Biochemist: The target is an acyltransferase from Micrococcales, possibly just one domain of it: MMRRLVGRFCALVFFLFSAGRVRGRRFIWMPPFTLKIERGGRLTIGNDVMIARGARVAVRATDLKISDSVFISQNVTLVAYAPLSIGTGTLIGENCSVHTENHGPAGKRDQFTNFPITIGNEAWLGSGVAVLPGATIGAGTVVGANAVVRGELIDGGTYVGVPVRRVR

The starting design is an 80-residue minibinder: MEETLRLVDAQEAVYLDLFPPENEESRMYIRFSFKHLKRLIRKGLVDKETIVMIMEDIARSRGLDVEDPRIQEWFEKVRS

A model of the two together, with the target as the first chain:
Amino acid sequence: MMRRLVGRFCALVFFLFSAGRVRGRRFIWMPPFTLKIERGGRLTIGNDVMIARGARVAVRATDLKISDSVFISQNVTLVAYAPLSIGTGTLIGENCSVHTENHGPAGKRDQFTNFPITIGNEAWLGSGVAVLPGATIGAGTVVGANAVVRGELIDGGTYVGVPVRRVR
Amino acid sequence: MEETLRLVDAQEAVYLDLFPPENEESRMYIRFSFKHLKRLIRKGLVDKETIVMIMEDIARSRGLDVEDPRIQEWFEKVRS
Repeated sequence: MMRRLVGRFCALVFFLFSAGRVRGRRFIWMPPFTLKIERGGRLTIGNDVMIARGARVAVRATDLKISDSVFISQNVTLVAYAPLSIGTGTLIGENCSVHTENHGPAGKRDQFTNFPITIGNEAWLGSGVAVLPGATIGAGTVVGANAVVRGELIDGGTYVGVPVRRVR
Repeated sequence: MEETLRLVDAQEAVYLDLFPPENEESRMYIRFSFKHLKRLIRKGLVDKETIVMIMEDIARSRGLDVEDPRIQEWFEKVRS
């Protein structure tokens, strides 16, 4: 009961301070954190979500959706300049980074590309995982610590390495 | 599956016992992590090697000594 009341209060505070651009009913976001919602950005957070300290979240011109019962551990970075979704019950380990934006090729640093990222339900991202633009991580997929995810990971697989390869 | 879940429960208890109650952050991470791991096990989404890999990452993330005999004992049992 106490945790549900704290989560409702937290959701109200974020809604008010963001002028309605952070939406949710019951979540806990532990300080310290960096939240930058730029033009056209919206952050939607489900119920029973916990975001641990040190998070760095940037959203612009798109929706960042964190579904119910997601646990985001310490020092996770989320950059959503294209659609970014995290499915129900997913765990994102500490020091993970999820970025939809690439810098342009060498010599064309003013060209940025953005590709959406989808992380399915009940996924597990180990500590220090980097999720690159355009990645899809299927439901129930496990990604080993310090892996770099590019491309599509099929549901229910276990992936490790840089770049990831399926091992189970 | 029931034996694997019992062993994982025992491992969670070992990890929690290594942290005093005031270290709420580490205990919270352990509880949430094992809750998610057990859900994956019940759905048949992970094999024994993946389970051990996950439990090792949980321990390292909280600064536990993965080589601790108490931790290693249960890894061996889960793999068999």

How does it sit?

Structural biologist: Helices 2 and 3 of the binder lie across a surface made mostly of loops. Along helix 2, E25 pairs with the target's R53, Y29 and F32 meet its F71, and S33, H36 and L40 gather around its W124. From helix 3, I54 and I58 also reach W124, while D57 hydrogen-bonds to the target's S127. Every structure and binding outcome here is predicted, with no experimental measurement behind it.

Biochemist: Tighter or looser binding after S33L, L37D and I58A?

Structural biologist: Much looser, as predicted, and the mutant cannot be placed reliably. All three binder positions border the target's W124, though L37 only grazes it. A charge beside that ring and a shortened side chain at 58 could both spoil its nonpolar surroundings.

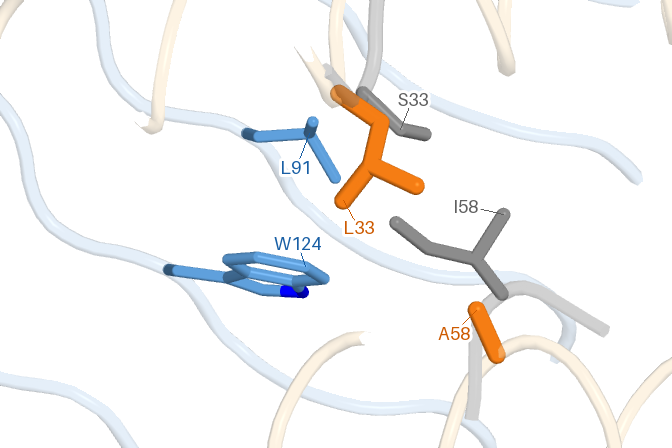
S33L and I58A near target L91 and W124, with old side chains gray, new ones orange and target residues blue. Dashes in these pictures mark polar contacts in a single prediction; some don't hold up in repeat predictions, and the text doesn't count them.

Biochemist: Would M28Q, L45Q and D47N help or hurt?

Structural biologist: Hurt, by the prediction. The polar glutamines only brush the target where M28 rested against its M50 and L45 against its G140. N47, in the binder's loop between helices 2 and 3, still meets target R168 but loses the salt bridge. Which change matters is unresolved.

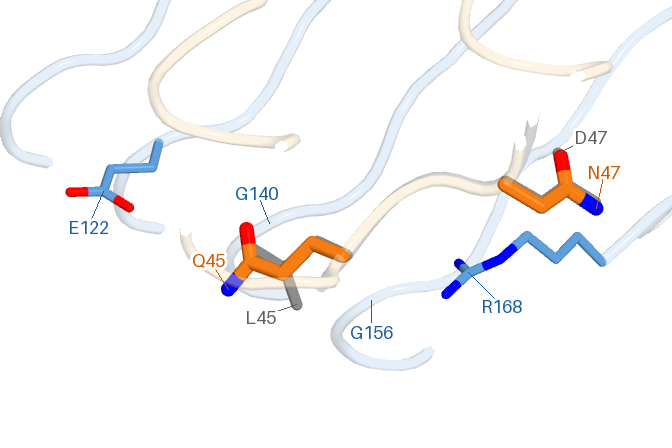
L45Q and D47N with target E122, G140, G156 and R168.

Biochemist: If we swap in M28V and D57W, does the binder hold on any differently?

Structural biologist: Yes, it is predicted to lose hold badly, with no dependable pose. Valine has less reach toward target M50, and a bulky tryptophan cannot copy aspartate's hydrogen bonds to the side chain and backbone of target S127. Either could contribute.

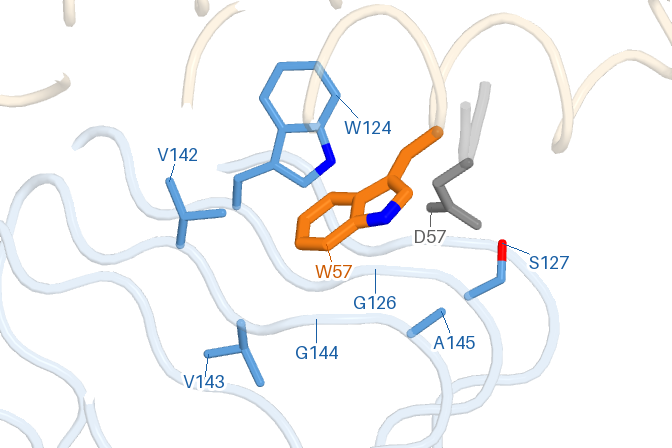
D57W among target W124, G126, S127 and A145.

Biochemist: Do K43N and D57S strengthen binding?

Structural biologist: No, predicted binding gets far weaker. The salt bridge from helix 2 to target E122 goes, as do the bonds from 57 to S127, and binder M53 leaves target G144. Both replacements are shorter and uncharged, and neither finds a lasting partner.

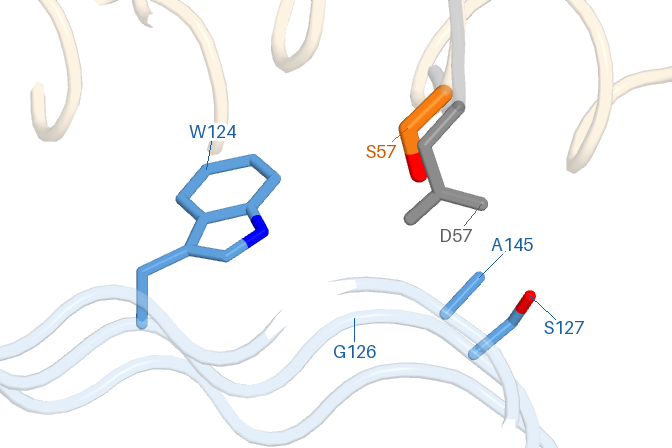
D57S beside target W124, G126, S127 and A145.

Biochemist: Say what Y29R, S33W and L45K do to the interaction.

Structural biologist: They loosen it in the model. R29 keeps target F71 but trades S73 for Q74, W33 meets F71 instead of W124, and K45 gives up G140. Binder H36 gains a hydrogen bond to the backbone of target S69, evidently too little to compensate.

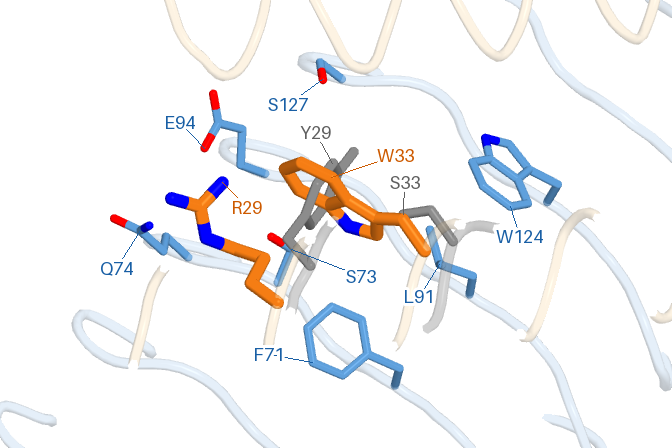
Y29R and S33W near target F71, S73, Q74 and W124.

Biochemist: Is the S33P, L37E mutant worse at binding than the incumbent, still our starting design?

Structural biologist: Yes, far worse in the prediction, with no trustworthy placement. Proline tends to disrupt a helix, and this one sits within helix 2. Glutamate again puts a charge beside target W124.

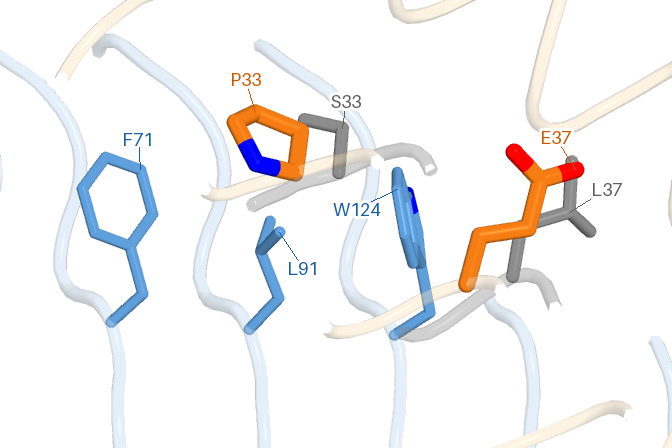
S33P and L37E with target F71, L91 and W124.

Biochemist: Tighter or looser after D47T and R62H?

Structural biologist: Tighter, by the prediction, so this mutant becomes the incumbent. T47 still touches target R168 and H62, on helix 3, skims Q74, but the salt bridges to R168 and E94 are gone. Binder Y29 shifts from target S73 to A52 and Q74, and H36 moves its hydrogen bond from the backbone of G89 to that of S69. Helix 2 may sit better, though the contacts don't clearly explain the gain.

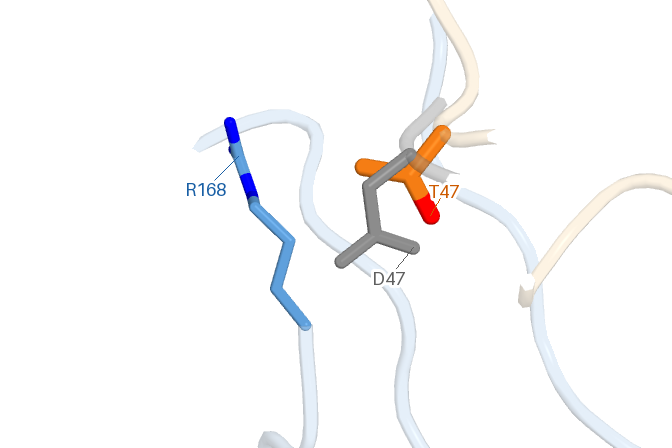
D47T next to target R168.

Biochemist: Would H36Q and D57E help or hurt?

Structural biologist: They are predicted to hurt a great deal. Q36 keeps the S69 bond and L91 contact but loses target W124, as does binder L37. The longer E57 reaches target A145 and keeps the bond to S127's backbone, but not to its side chain. Histidine's ring and aspartate's length may both matter.

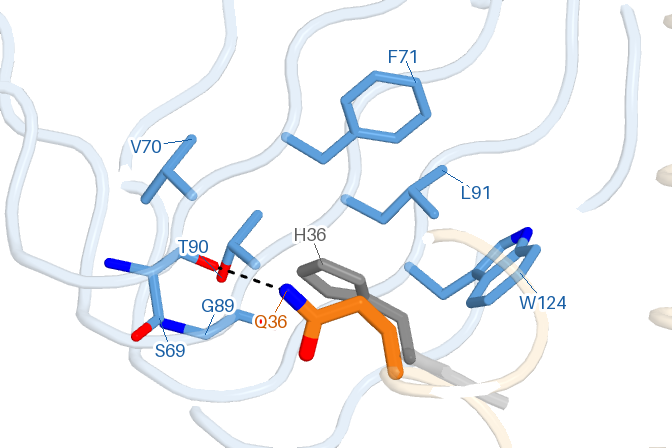
H36Q among target S69, F71, L91 and W124.

Biochemist: With Y15L, Y29N, F32Y and S33Y swapped in, does it hold on differently?

Structural biologist: Yes, it is predicted to hold on better, and all four are carried forward. Serine 33 was scarcely touching the target. Tyrosine there nestles against F71, S73, L91 and W124, hydrogen-bonding to S73 and the backbone of E94. The smaller N29 retains only F71, Y32 keeps M50 and F71, and L15, on helix 1, stays off the interface. A ring that fills space and has a polar tip makes Y33 the likeliest contributor, but it isn't tested alone.

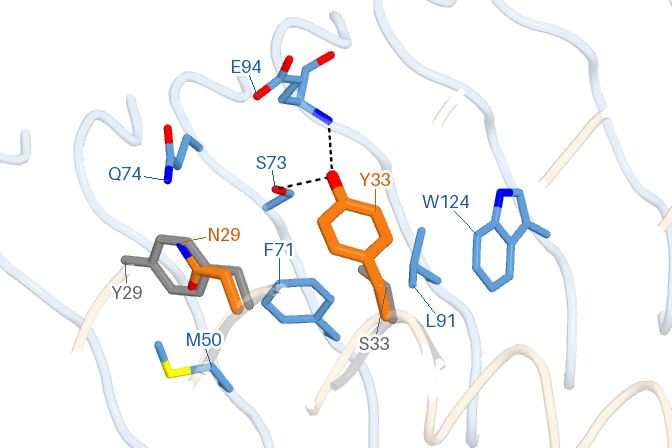
S33Y and Y29N with target F71, S73, L91, E94 and W124.

Biochemist: Do E25I, L37N and I58V strengthen binding?

Structural biologist: No, computed binding is much weaker, and the pose becomes uncertain. Isoleucine cannot form E25's salt bridge with target R53, while the other substitutions make the side chains against W124 more polar or smaller.

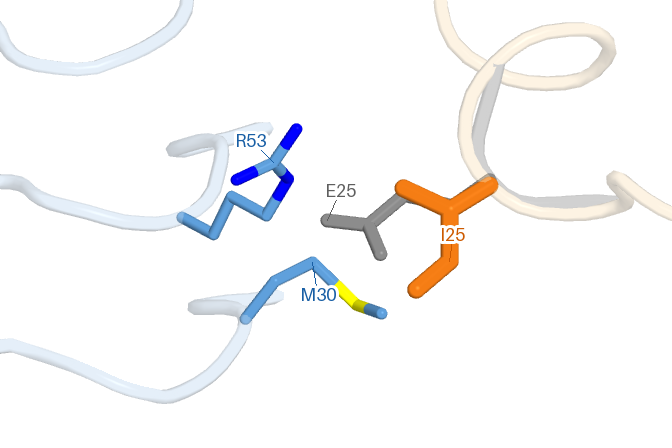
E25I near target M30 and R53.

Biochemist: Say what R39Q and I54N do.

Structural biologist: They loosen the predicted interaction sharply. Q39 drops the salt bridge that R39, on helix 2, makes with target E122 in the incumbent. N54 still meets W124 but loses V142, putting an amide where a hydrocarbon lay. Binder Y33 also switches its hydrogen bond from target S73 to W124, and N29 leaves F71.

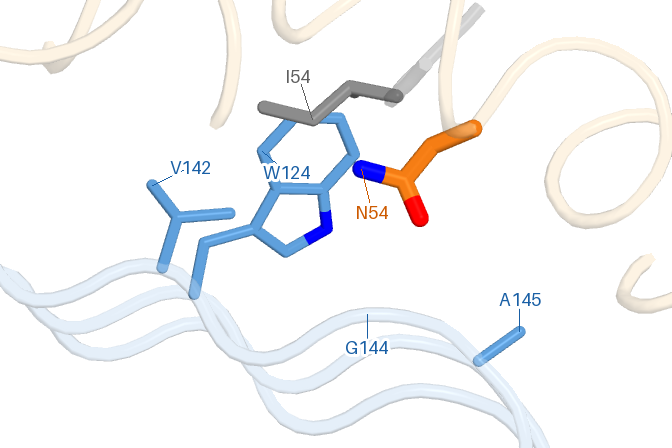
I54N with target W124, V142, G144 and A145.

Biochemist: Is the E25D, E49D mutant worse than the incumbent?

Structural biologist: No, it is predicted to be about equivalent, and the incumbent stays. D25 preserves the salt bridge to target R53 and adds one to R3, so either acid seems to serve. On helix 3, the shorter D49 loses touch with target R168 at no apparent cost.

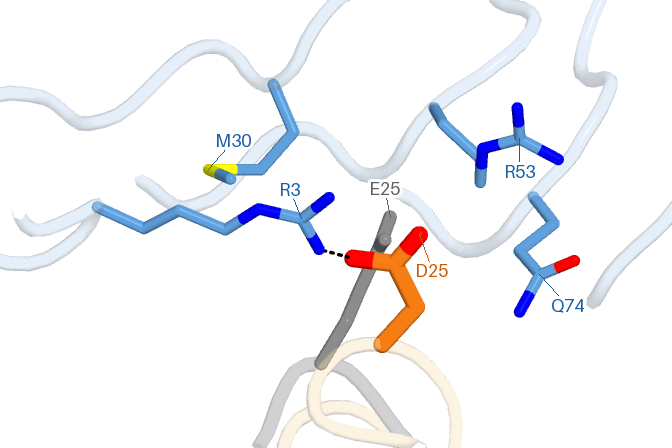
E25D with target R3, M30, R53 and Q74.

Biochemist: Tighter or looser after Y32F and R39Q?

Structural biologist: Neither, really, in the prediction, so neither substitution is kept. F32 covers target M50 and F71 as tyrosine does, suggesting that the hydroxyl is optional. Q39 again loses E122 without evident harm, which points to I54N as the likelier cause of the earlier drop.

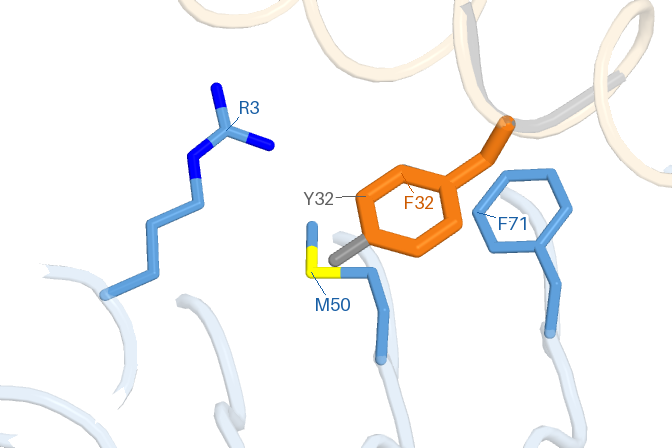
Y32F beside target R3, M50 and F71.

Biochemist: Would T4V, L15Y, N29H and I41V help or hurt?

Structural biologist: Predicted binding hardly moves, and the incumbent stands. H29 keeps target F71 and adds a hydrogen bond to Q74, so an extra bond need not bring a gain. Positions 4 and 15 on helix 1 and 41 on helix 2 make no persistent target contact either way.

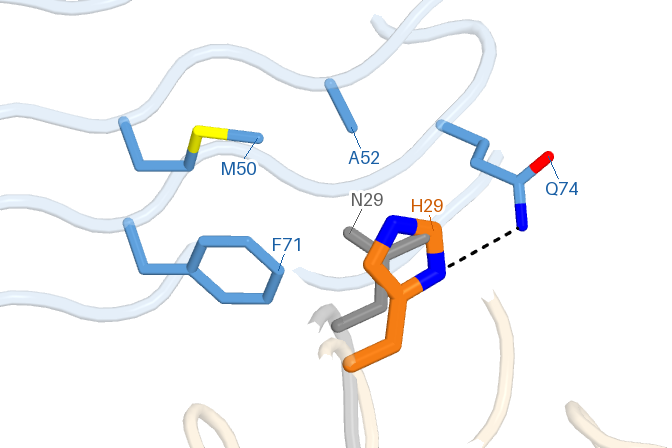
N29H with target M50, A52, F71 and Q74.

Biochemist: If we swap in L40Y and T50H, does the hold change?

Structural biologist: Yes, the modelled hold is far poorer. Y40 adds hydrogen bonds to the backbone of target E122 and A123, and H50 still bonds to T158. However, binder positions 50 and 54 both lose target V142, M53 loses T158, and R39 loses E122. The larger rings may prop helix 3 away from the surface.

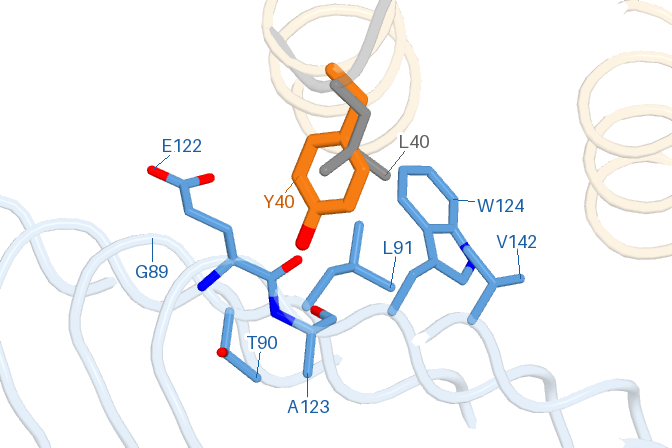
L40Y near target L91, E122, A123 and W124.

Biochemist: Do E25K, Y32R, E49I and D57E strengthen binding?

Structural biologist: No, it is predicted to weaken greatly, with no convincing pose. K25 would face the like charge of target R53, R32 brings charge to the nonpolar M50 and F71, and E57 lengthens the side chain fitted to S127. I49 removes an acid beside R168. The blame cannot be apportioned.

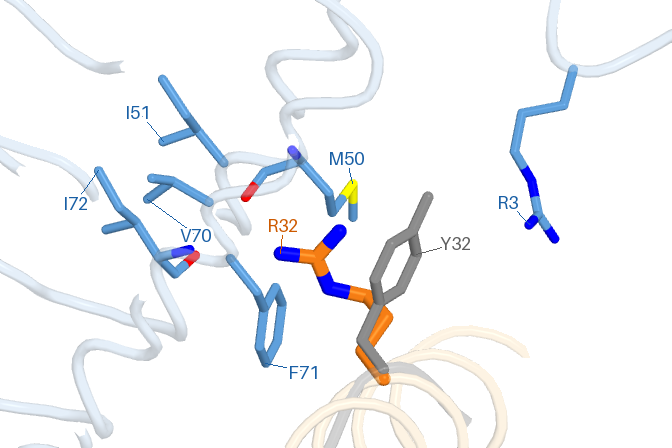
Y32R near target R3, M50 and F71, with the mutant laid onto the earlier design's pose.

Biochemist: Say what P20D, E73A and W74R do.

Structural biologist: They tighten the predicted interaction, and this mutant takes over. Position 20 is in a binder loop and 73 and 74 are on helix 4, all without stable target contacts before or after. Binder R39 even slips off target E122. The contacts don't explain the gain, though an effect on the binder's own fold is possible.

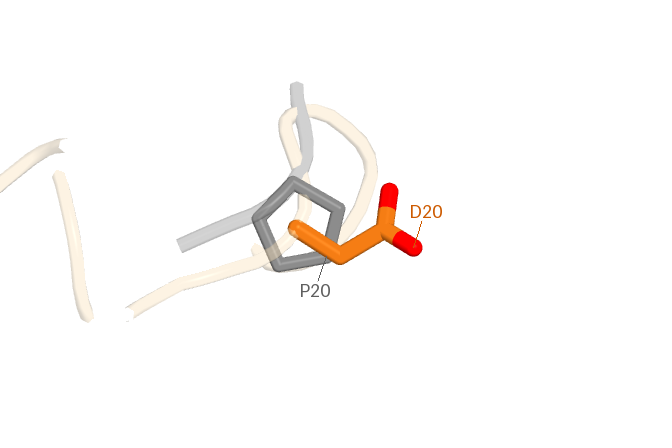
P20D, with no target residue near enough to be drawn.

Biochemist: Which design is best overall?

Structural biologist: That last mutant, with a confidently modelled interface and far better predicted binding than the start. It carries Y15L, P20D, Y29N, F32Y, S33Y, D47T, R62H, E73A and W74R.

Its sequence is: MEETLRLVDAQEAVLLDLFDPENEESRMNIRYYFKHLKRLIRKGLVTKETIVMIMEDIARSHGLDVEDPRIQARFEKVRS

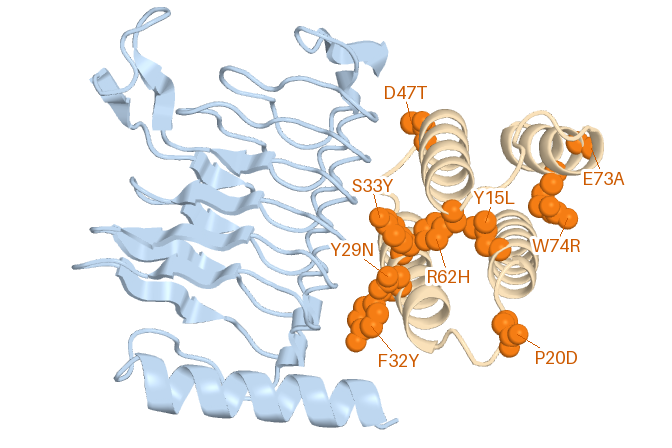
The final complex, with the target pale blue, the binder pale orange and side chains that differ from the start as orange spheres.

Biochemist: So what does this target want from a binder?

Structural biologist: The predictions favor close nonpolar packing around the target's W124 and F71, though every inference comes from combined substitutions. Binder L37, L40, I54 and I58 surround W124, with I54 also covering V142. H36 and Y33 span both aromatic residues while making hydrogen bonds. Position 32 suits phenylalanine or tyrosine, M28 lies against target M50, and 29 accepts asparagine or histidine.

Around that core, they favor an acid at 25 for target R53, aspartate at 57 for S127, threonine at 50 for T158 and V142, and probably lysine at 43 for E122. The salt bridges from 39, 47 and 62 appear dispensable.

They argue against polar or charged side chains at 37 and 54, smaller ones at 58, proline in helix 2, positive charge at 25 or 32, and added bulk at 40 and 50 together. Every mutant that replaces D57 is predicted to bind much worse, even with glutamate, and new hydrogen bonds do not seem to make up for lost packing.